Nanobody mutants against the Hyalangium co-chaperone DjlA N-terminal domain-containing protein

The starting design is a nanobody modelled against a largely acidic face of this Hyalangium protein.

Target: MTDSPGLESRFYIEVLKLLLQVITSDDQIAPEELTHFSTVARRWNVPASEADVLMERLKQGQPLPAPDMGLLRSRPQDVMEAARTLVGVDQRIDAEELNMLVQIRELLGI

Starting nanobody: QVQLVEYGGGSVQAGGYLRLSCVASGSSISSYRMGWYRQAPGKERELVASIRKSGKLFYADSVKGRFTISRDNAKNTVYLQMNSLKPEDTAVYYCAAKEGLFSLNYYWGQGTQVTVSS

A model of the two together, with the target as the first chain:
Amino acid sequence: MTDSPGLESRFYIEVLKLLLQVITSDDQIAPEELTHFSTVARRWNVPASEADVLMERLKQGQPLPAPDMGLLRSRPQDVMEAARTLVGVDQRIDAEELNMLVQIRELLGI
Amino acid sequence: QVQLVEYGGGSVQAGGYLRLSCVASGSSISSYRMGWYRQAPGKERELVASIRKSGKLFYADSVKGRFTISRDNAKNTVYLQMNSLKPEDTAVYYCAAKEGLFSLNYYWGQGTQVTVSS
């Protein structure tokens, strides 16, 4: 299937939309944080063109496109694993990061 | 790169008040998510309150309504006003600075002891 990398890539594009929306809803994004988001997107094999659209919207303070919640709710544990990767990169997640993960679980219905 | 020093710890009776200060040098606190953590003997360090670069606040459930975090960017200082103190609040309190949302390096102060007696 010629689009297999595009299928998984498509899932992580929707993950980024959800997670960045939750993470950035209450805060301004610094340039170095945009670099971190781009690095994670690259690890998930999200095409640079897609990631750049999201990062430019964050940089300009513009709303992100709505995520496909049907797709995300079909793979909720994969979304949560991705959220932990994006939010907490070492062995411990503090209570504020944990609260954001709880919010994501609620949006997924789990 | 940022250095943090806590002040204002001490001993008080239950129901009392304390105000902690965290004075920063080397960098502006406006570039960081600032937080107060505490660690009681034999327990893990836990987040008590934080203030994001935007000014958005977070409080642990155990202190919500009793503690207030604030900052003064001009004095490069973060405060924790602790009201209605309980013996359960006894701990070493640490100021911390975190550069971003993704587990970047934390910068820690040395800690200040808060003891609340019955």
């Amino acid at each position: 299937m010629t689009d297999s990398p595009g299928l998984e890539s498509r899932f992580y594009i929707e993950v980024l939309k959800l997670l960045l929306q939750v993470i950035t809803s209450d805060d301004q994004i610094a340039p170095e944080e945009l670099t971190h988001f781009s690095t994670v997107a690259r690890r998930w094999n999200v095409p640079a063109s897609e990631a750049d659209v999201l990062m430019e919207r964050l940089k300009q303070g513009q709303p992100l496109p709505a995520p496909d919640m049907g797709l995300l709710r079909s793979r909720p544990q994969d979304v949560m694993e991705a959220a932990r990767t994006l939010v907490g990169v070492d062995q411990r997640i503090d209570a504020e990061e944990l609260n954001m993960l709880v919010q994501i679980r609620e949006l997924l219905g789990i | 790169q940022v250095q943090l020093v806590e002040y204002g710890g001490g001993s008080v009776q239950a129901g009392g008040y304390l105000r902690l200060s965290c004075v920063a040098s080397g960098s502006s606190i406006s570039s960081y998510r600032m937080g107060w953590y505490r660690q009681a003997p034999g327990k893990e360090r836990e987040l008590v309150a934080s203030i994001r670069k935007s000014g958005k606040l977070f409080y642990a459930d155990s202190v919500k309504g009793r503690f207030t975090i604030s900052r003064d960017n001009a004095k490069n200082t973060v405060y924790l006003q602790m009201n209605s103190l309980k013996p359960e609040d006894t701990a070493v309190y640490y100021c911390a600075a975190k550069e971003g949302l993704f587990s970047l390096n934390y910068y820690w102060g040395q800690g200040t002891q808060v003891t609340v007696s019955s």

Residues are numbered sequentially along each chain, not by an antibody scheme. CDR2 lies along the target's Asp26–Asp27 loop, while the nanobody's Arg33, Ser50 and Arg52 converge on target Glu96. From CDR3, Phe102 rests against target Phe37, Leu86 and Val87, and framework residues reach target Arg92 and Asp94. All structures and outcomes here are predictions from computation, and none has been checked by experiment.

Each mutant is made from, and compared with, the best design so far, called the template.

1. Phe58Asn and Ser103Val are made together. Phe58, in CDR2, packs against target Ala95, Glu96 and Asn99, while Ser103, in CDR3, has no consistent partner. The mutant comes out behind in the prediction. It has no reliable docked position; losing the aromatic surface is a plausible cause, but the two mutations cannot be separated.

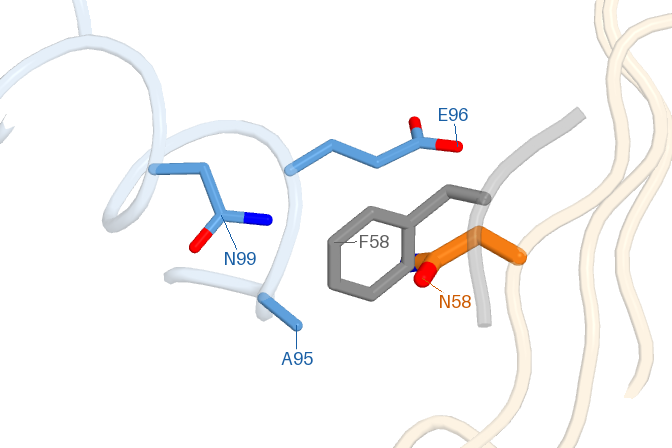
Phe58Asn beside target Ala95, Glu96 and Asn99, with the old side chain gray, the new one orange and target residues blue. In every panel, a dashed line is a polar contact in that particular model; the description keeps to bonds found in a majority of the models.

2. Gly100Asn adds a side chain in CDR3, where the glycine only grazes target Glu33. This mutant underperforms in silico, and its placement is uncertain. The loop may need glycine's small size or backbone freedom.

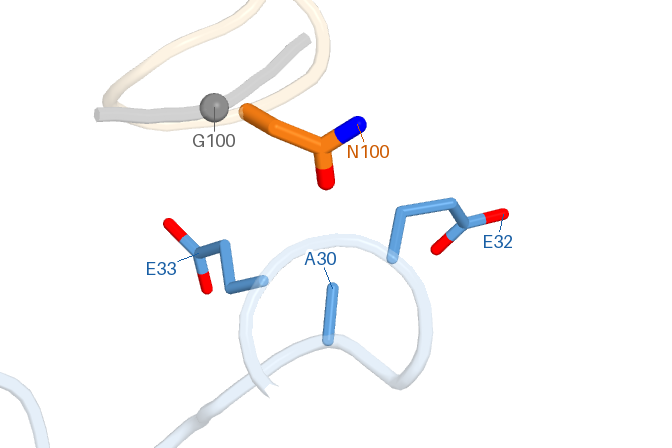
Gly100Asn with target Ala30, Glu32 and Glu33.

3. Lys98Ala shortens a CDR3 residue that forms a salt bridge with target Glu97. The result is expected to be a weaker binder. No dependable complex emerges, perhaps because alanine cannot offset the acidic surface as lysine does.

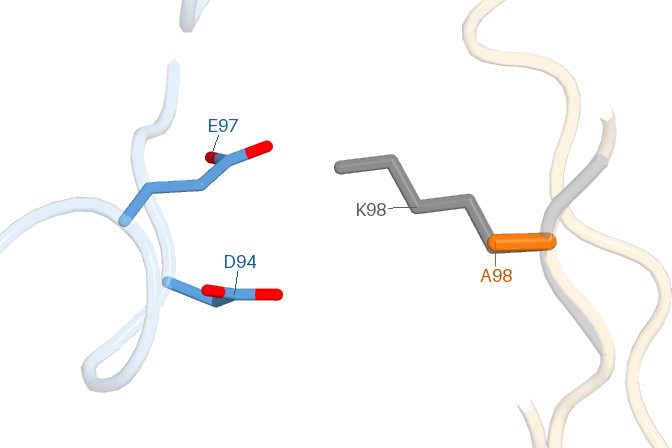
Lys98Ala, laid onto the template's pose, with target Asp94 and Glu97.

4. Arg52Leu is paired with Phe102Trp. Arg52 lies against target Asp27 and forms a salt bridge with Glu96; Phe102 touches target Phe37, Leu86 and Val87. In silico, the pair underperforms. The binding mode is unresolved, and either the lost charge or the bulkier ring could be responsible.

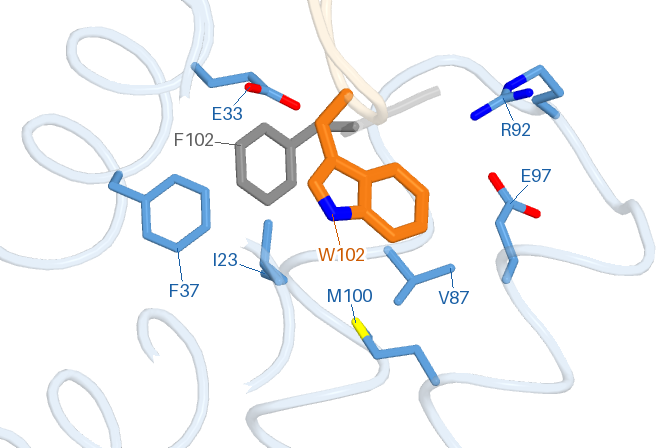
Phe102Trp among target Ile23, Glu33, Phe37, Val87, Arg92, Glu97 and Met100.

5. Arg33Tyr in CDR1 and Ser50Glu in CDR2 replace two partners of target Glu96, held by a salt bridge and a hydrogen bond respectively. The prediction puts this mutant behind, without a clear docked position. Glu50 may be repelled by Glu96, though its effect is not isolated.

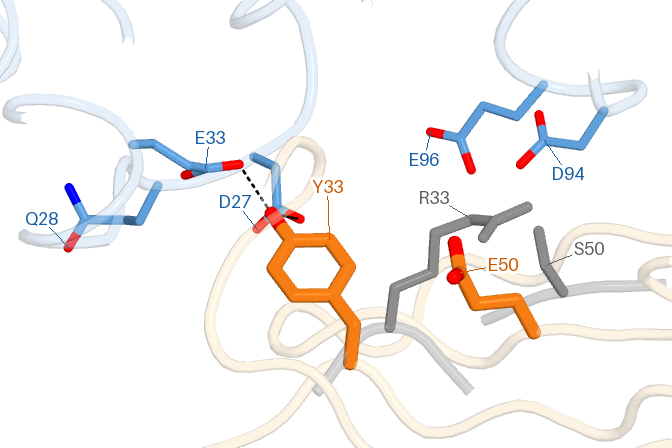
Arg33Tyr and Ser50Glu with target Asp27, Gln28, Glu33, Asp94 and Glu96.

6. Arg33Lys changes the cation in the CDR1 salt bridge to target Glu96. The mutant comes out about level in the prediction and is not kept. Lysine preserves the bridge, and the nanobody's Phe102 gains contact with target Glu97. The two cations appear interchangeable in this template.

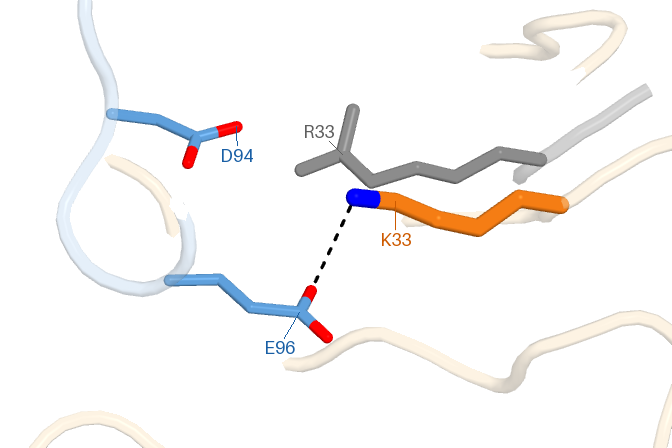
Arg33Lys with target Asp94 and Glu96.

7. Lys56Asn alters a CDR2 residue that packs against target Asp26 and forms a salt bridge with it. This mutant outperforms in silico and becomes the template. Asn56 hydrogen-bonds to Asp26 and still packs there, while the nanobody's Lys53 gains contact with target Asp27. The shorter amide may let CDR2 sit more snugly against the loop.

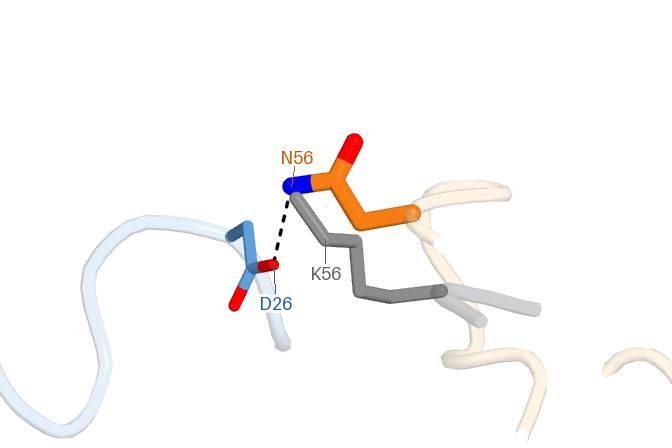
Lys56Asn beside target Asp26.

8. Glu99Ile removes a CDR3 negative charge that sits close to target Glu32. The mutant is expected to be a much weaker binder, and it cannot be placed with confidence. The contacts do not explain this, since removing a like charge would normally help. Glu99 may support the loop's shape.

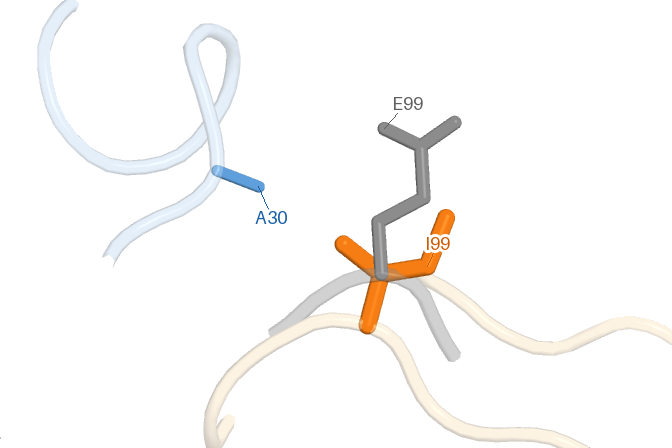
Glu99Ile near target Ala30.

9. Leu104Pro changes a CDR3 residue that touches target Gln91 and hydrogen-bonds through its backbone to Glu32. It comes out ahead in the prediction and is carried forward. Pro104 packs against target Glu32 and Val89, though the salt bridge from framework Glu44 to target Arg92 disappears. Proline may hold CDR3 in a suitable shape.

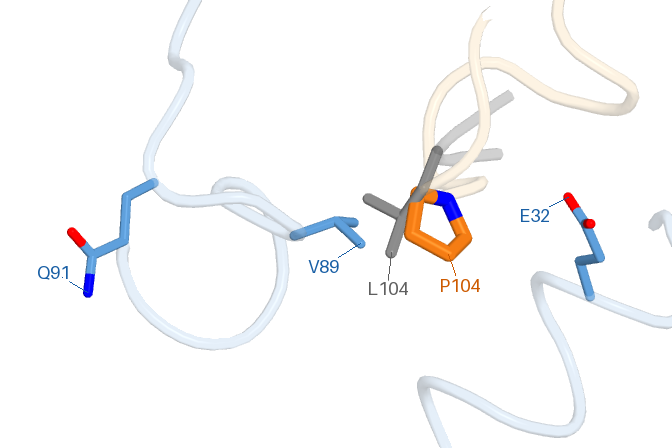
Leu104Pro with target Glu32, Val89 and Gln91.

10. Lys53Arg keeps the charge at a CDR2 position that now packs against target Asp27, bonds to it through the nanobody backbone, and hydrogen-bonds to the backbone of target Gln28. The mutant falls far behind in the prediction. Arg53 retains only the backbone bond to Asp27. The nanobody's Arg33 gains a salt bridge to target Asp27, but Asn56 loses target Asp26 and Ser103 loses its hydrogen bond to target Glu32. The broader guanidinium group probably fits poorly and shifts the interface.

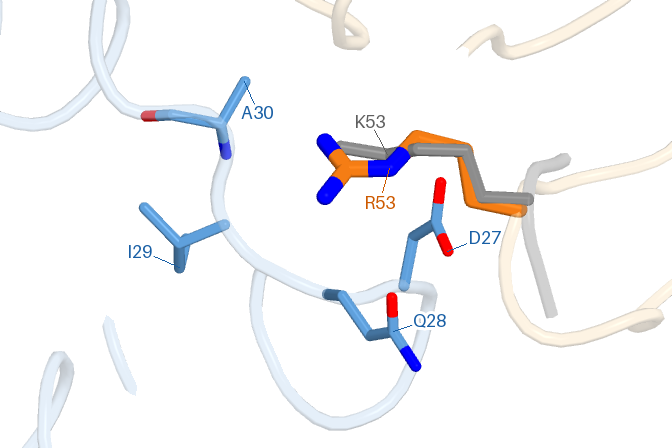
Lys53Arg with target Asp27, Gln28, Ile29 and Ala30.

11. Arg33Lys is made on the current template, where Arg33 still pairs with target Glu96. This time it underperforms in silico. The salt bridge survives, but the nanobody's Lys53 loses its backbone bond to target Asp27. The effect of this swap seems to depend on the surrounding design.

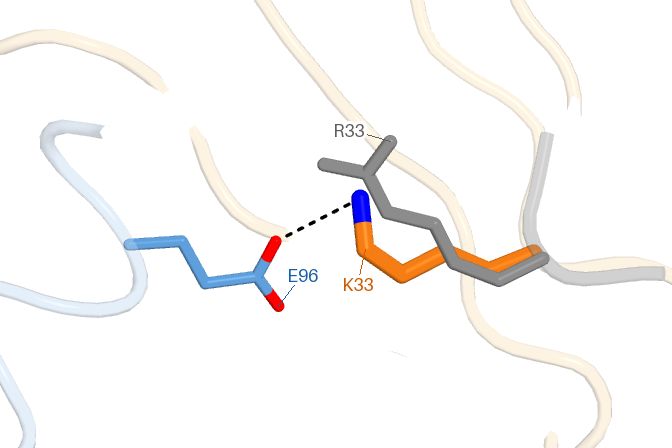
Arg33Lys beside target Glu96.

12. Arg52Lys and Lys53Tyr change neighbors in CDR2. Arg52 forms salt bridges with both target Asp26 and Glu96 and lies against Asp27; Lys53 contacts target Asp27 and the Gln28 backbone. A much weaker binder is expected, with no settled binding mode. Lysine may fail to span both acids, or tyrosine may crowd the loop.

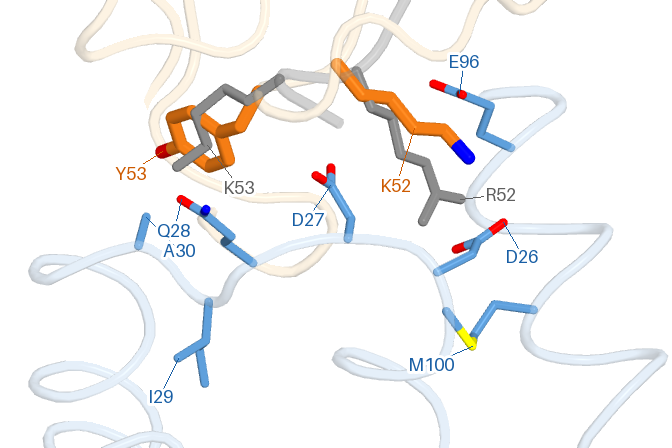
Arg52Lys and Lys53Tyr with target Asp26, Asp27, Gln28, Ile29, Ala30, Glu96 and Met100.

13. Arg33Tyr is combined with Tyr106Ala. Arg33 has its salt bridge to target Glu96, and Tyr106, in CDR3, packs against target Arg92 and hydrogen-bonds to Asp94. The double mutant outperforms in silico and becomes the template. Tyr33 both hydrogen-bonds to Glu96 and packs against it, while Ala106 has no lasting contact. Framework Tyr37 loses its bond to target Asp94, and the nanobody's Asn56 and Leu101 lose packing on target Asp26 and Glu97 respectively. Neither mutation can be credited alone, but tyrosine's tolerance here points toward Ser50Glu as the problem in mutant 5.

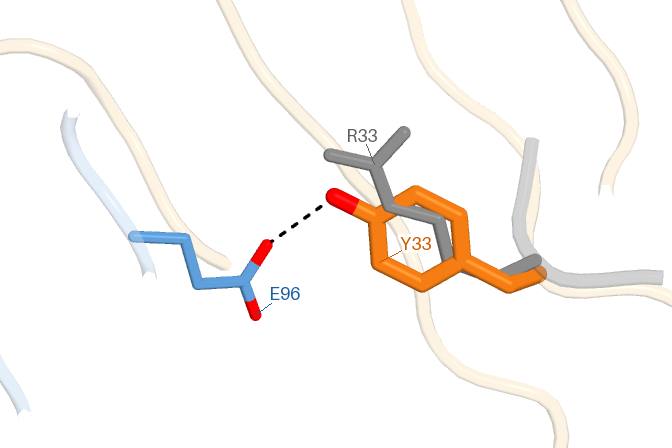
Arg33Tyr beside target Glu96.

14. Ser54Tyr enlarges a CDR2 residue that hydrogen-bonds to the backbone of target Asp26 and, through its own backbone, to Asp27. The prediction places it behind the template. Tyr54 packs against target Asp27 and Gln28 but makes neither bond, suggesting that a small hydroxyl suits this spot better than a ring.

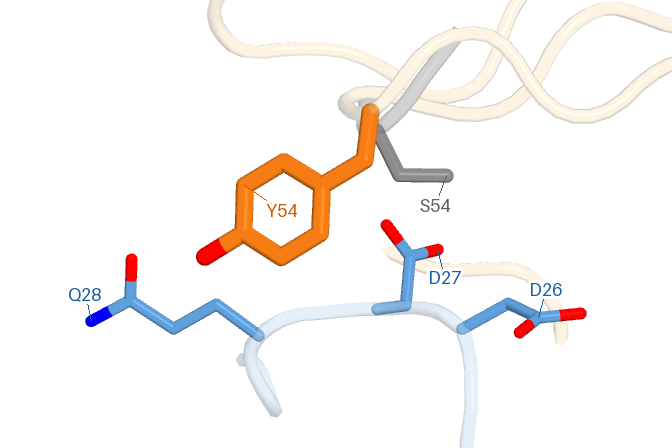
Ser54Tyr with target Asp26, Asp27 and Gln28.

15. Arg52Val and Asn56Glu replace two partners of target Asp26. Arg52 bridges it and Glu96 while touching Asp27, and Asn56 hydrogen-bonds to it. The mutant underperforms by a wide margin in silico, and its docking is unreliable. Removing a cation and adding an acid probably both disfavor this acidic loop.

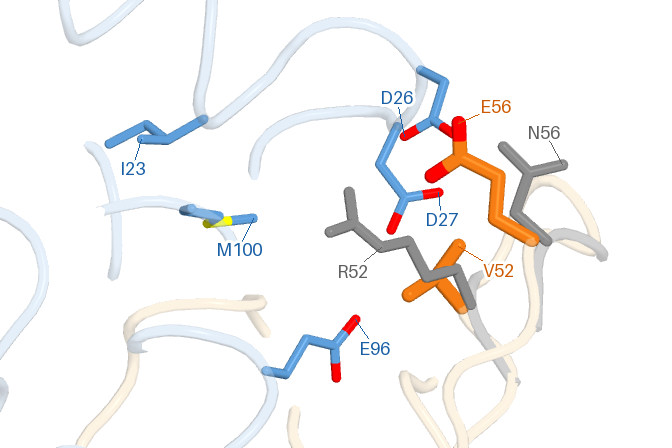
Arg52Val and Asn56Glu, laid onto the template's pose, with target Ile23, Asp26, Asp27, Glu96 and Met100.

16. Ser54Asp comes with Phe102Ile. Ser54 bonds to target Asp26 and Asp27, while Phe102 now packs among target Ile23, Glu33, Phe37, Val87, Val89 and Met100, with a backbone bond to Glu33. This mutant comes out far behind in the prediction. Asp54 sits close to both target aspartates, and Ile102 gives up Val89 and Met100 while gaining Glu97. The nanobody's Tyr37 regains target Asp94, but Lys53 loses the target's Gln28 backbone. Charge repulsion is a likely contributor, although poorer packing may share the blame.

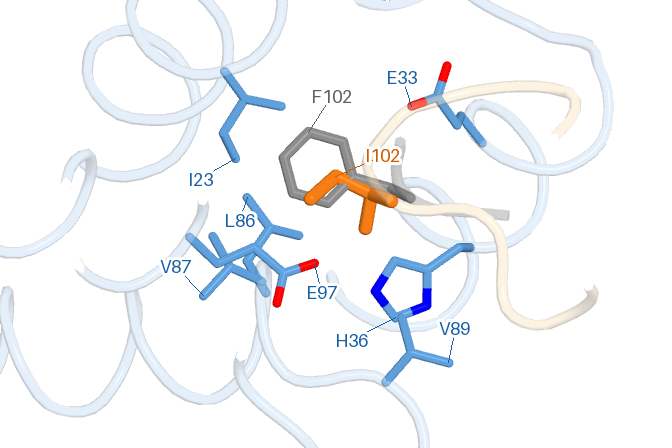
Phe102Ile among target Ile23, Glu33, His36, Leu86, Val87, Val89 and Glu97.

The best design overall is mutant 13, carrying Arg33Tyr, Lys56Asn, Leu104Pro and Tyr106Ala. It comes out far ahead of the start in the prediction, with a confidently modelled interface.

Final nanobody: QVQLVEYGGGSVQAGGYLRLSCVASGSSISSYYMGWYRQAPGKERELVASIRKSGNLFYADSVKGRFTISRDNAKNTVYLQMNSLKPEDTAVYYCAAKEGLFSPNAYWGQGTQVTVSS

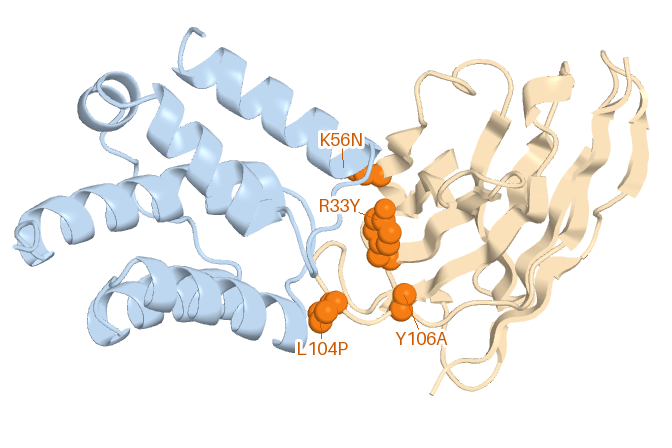
The final complex, with the target pale blue, the nanobody pale orange and side chains that differ from the start as orange spheres.

Against this target, the predictions favor a CDR2 that closely matches the Asp26–Gln28 loop: arginine at 52 to span target Asp26 and Glu96, lysine at 53, a small hydroxyl at 54 and a neutral amide at 56. Around target Glu96, the best design uses Tyr33 and Ser50 for hydrogen bonds and Phe58 for packing. In CDR3, the predictions favor keeping Lys98, Glu99 and Gly100, with proline at 104 against target Glu32 and Val89. Phe102 covers the target's hydrophobic patch, though it is never changed alone.

They disfavor bulkier residues at nanobody positions 53, 54 and 100, and every mutant that adds an acid at 50, 54 or 56 falls behind, each alongside a second mutation. Despite the target's acidity, fit appears to matter as much as positive charge, since neutral residues replace cations at 33 and 56 in the best design.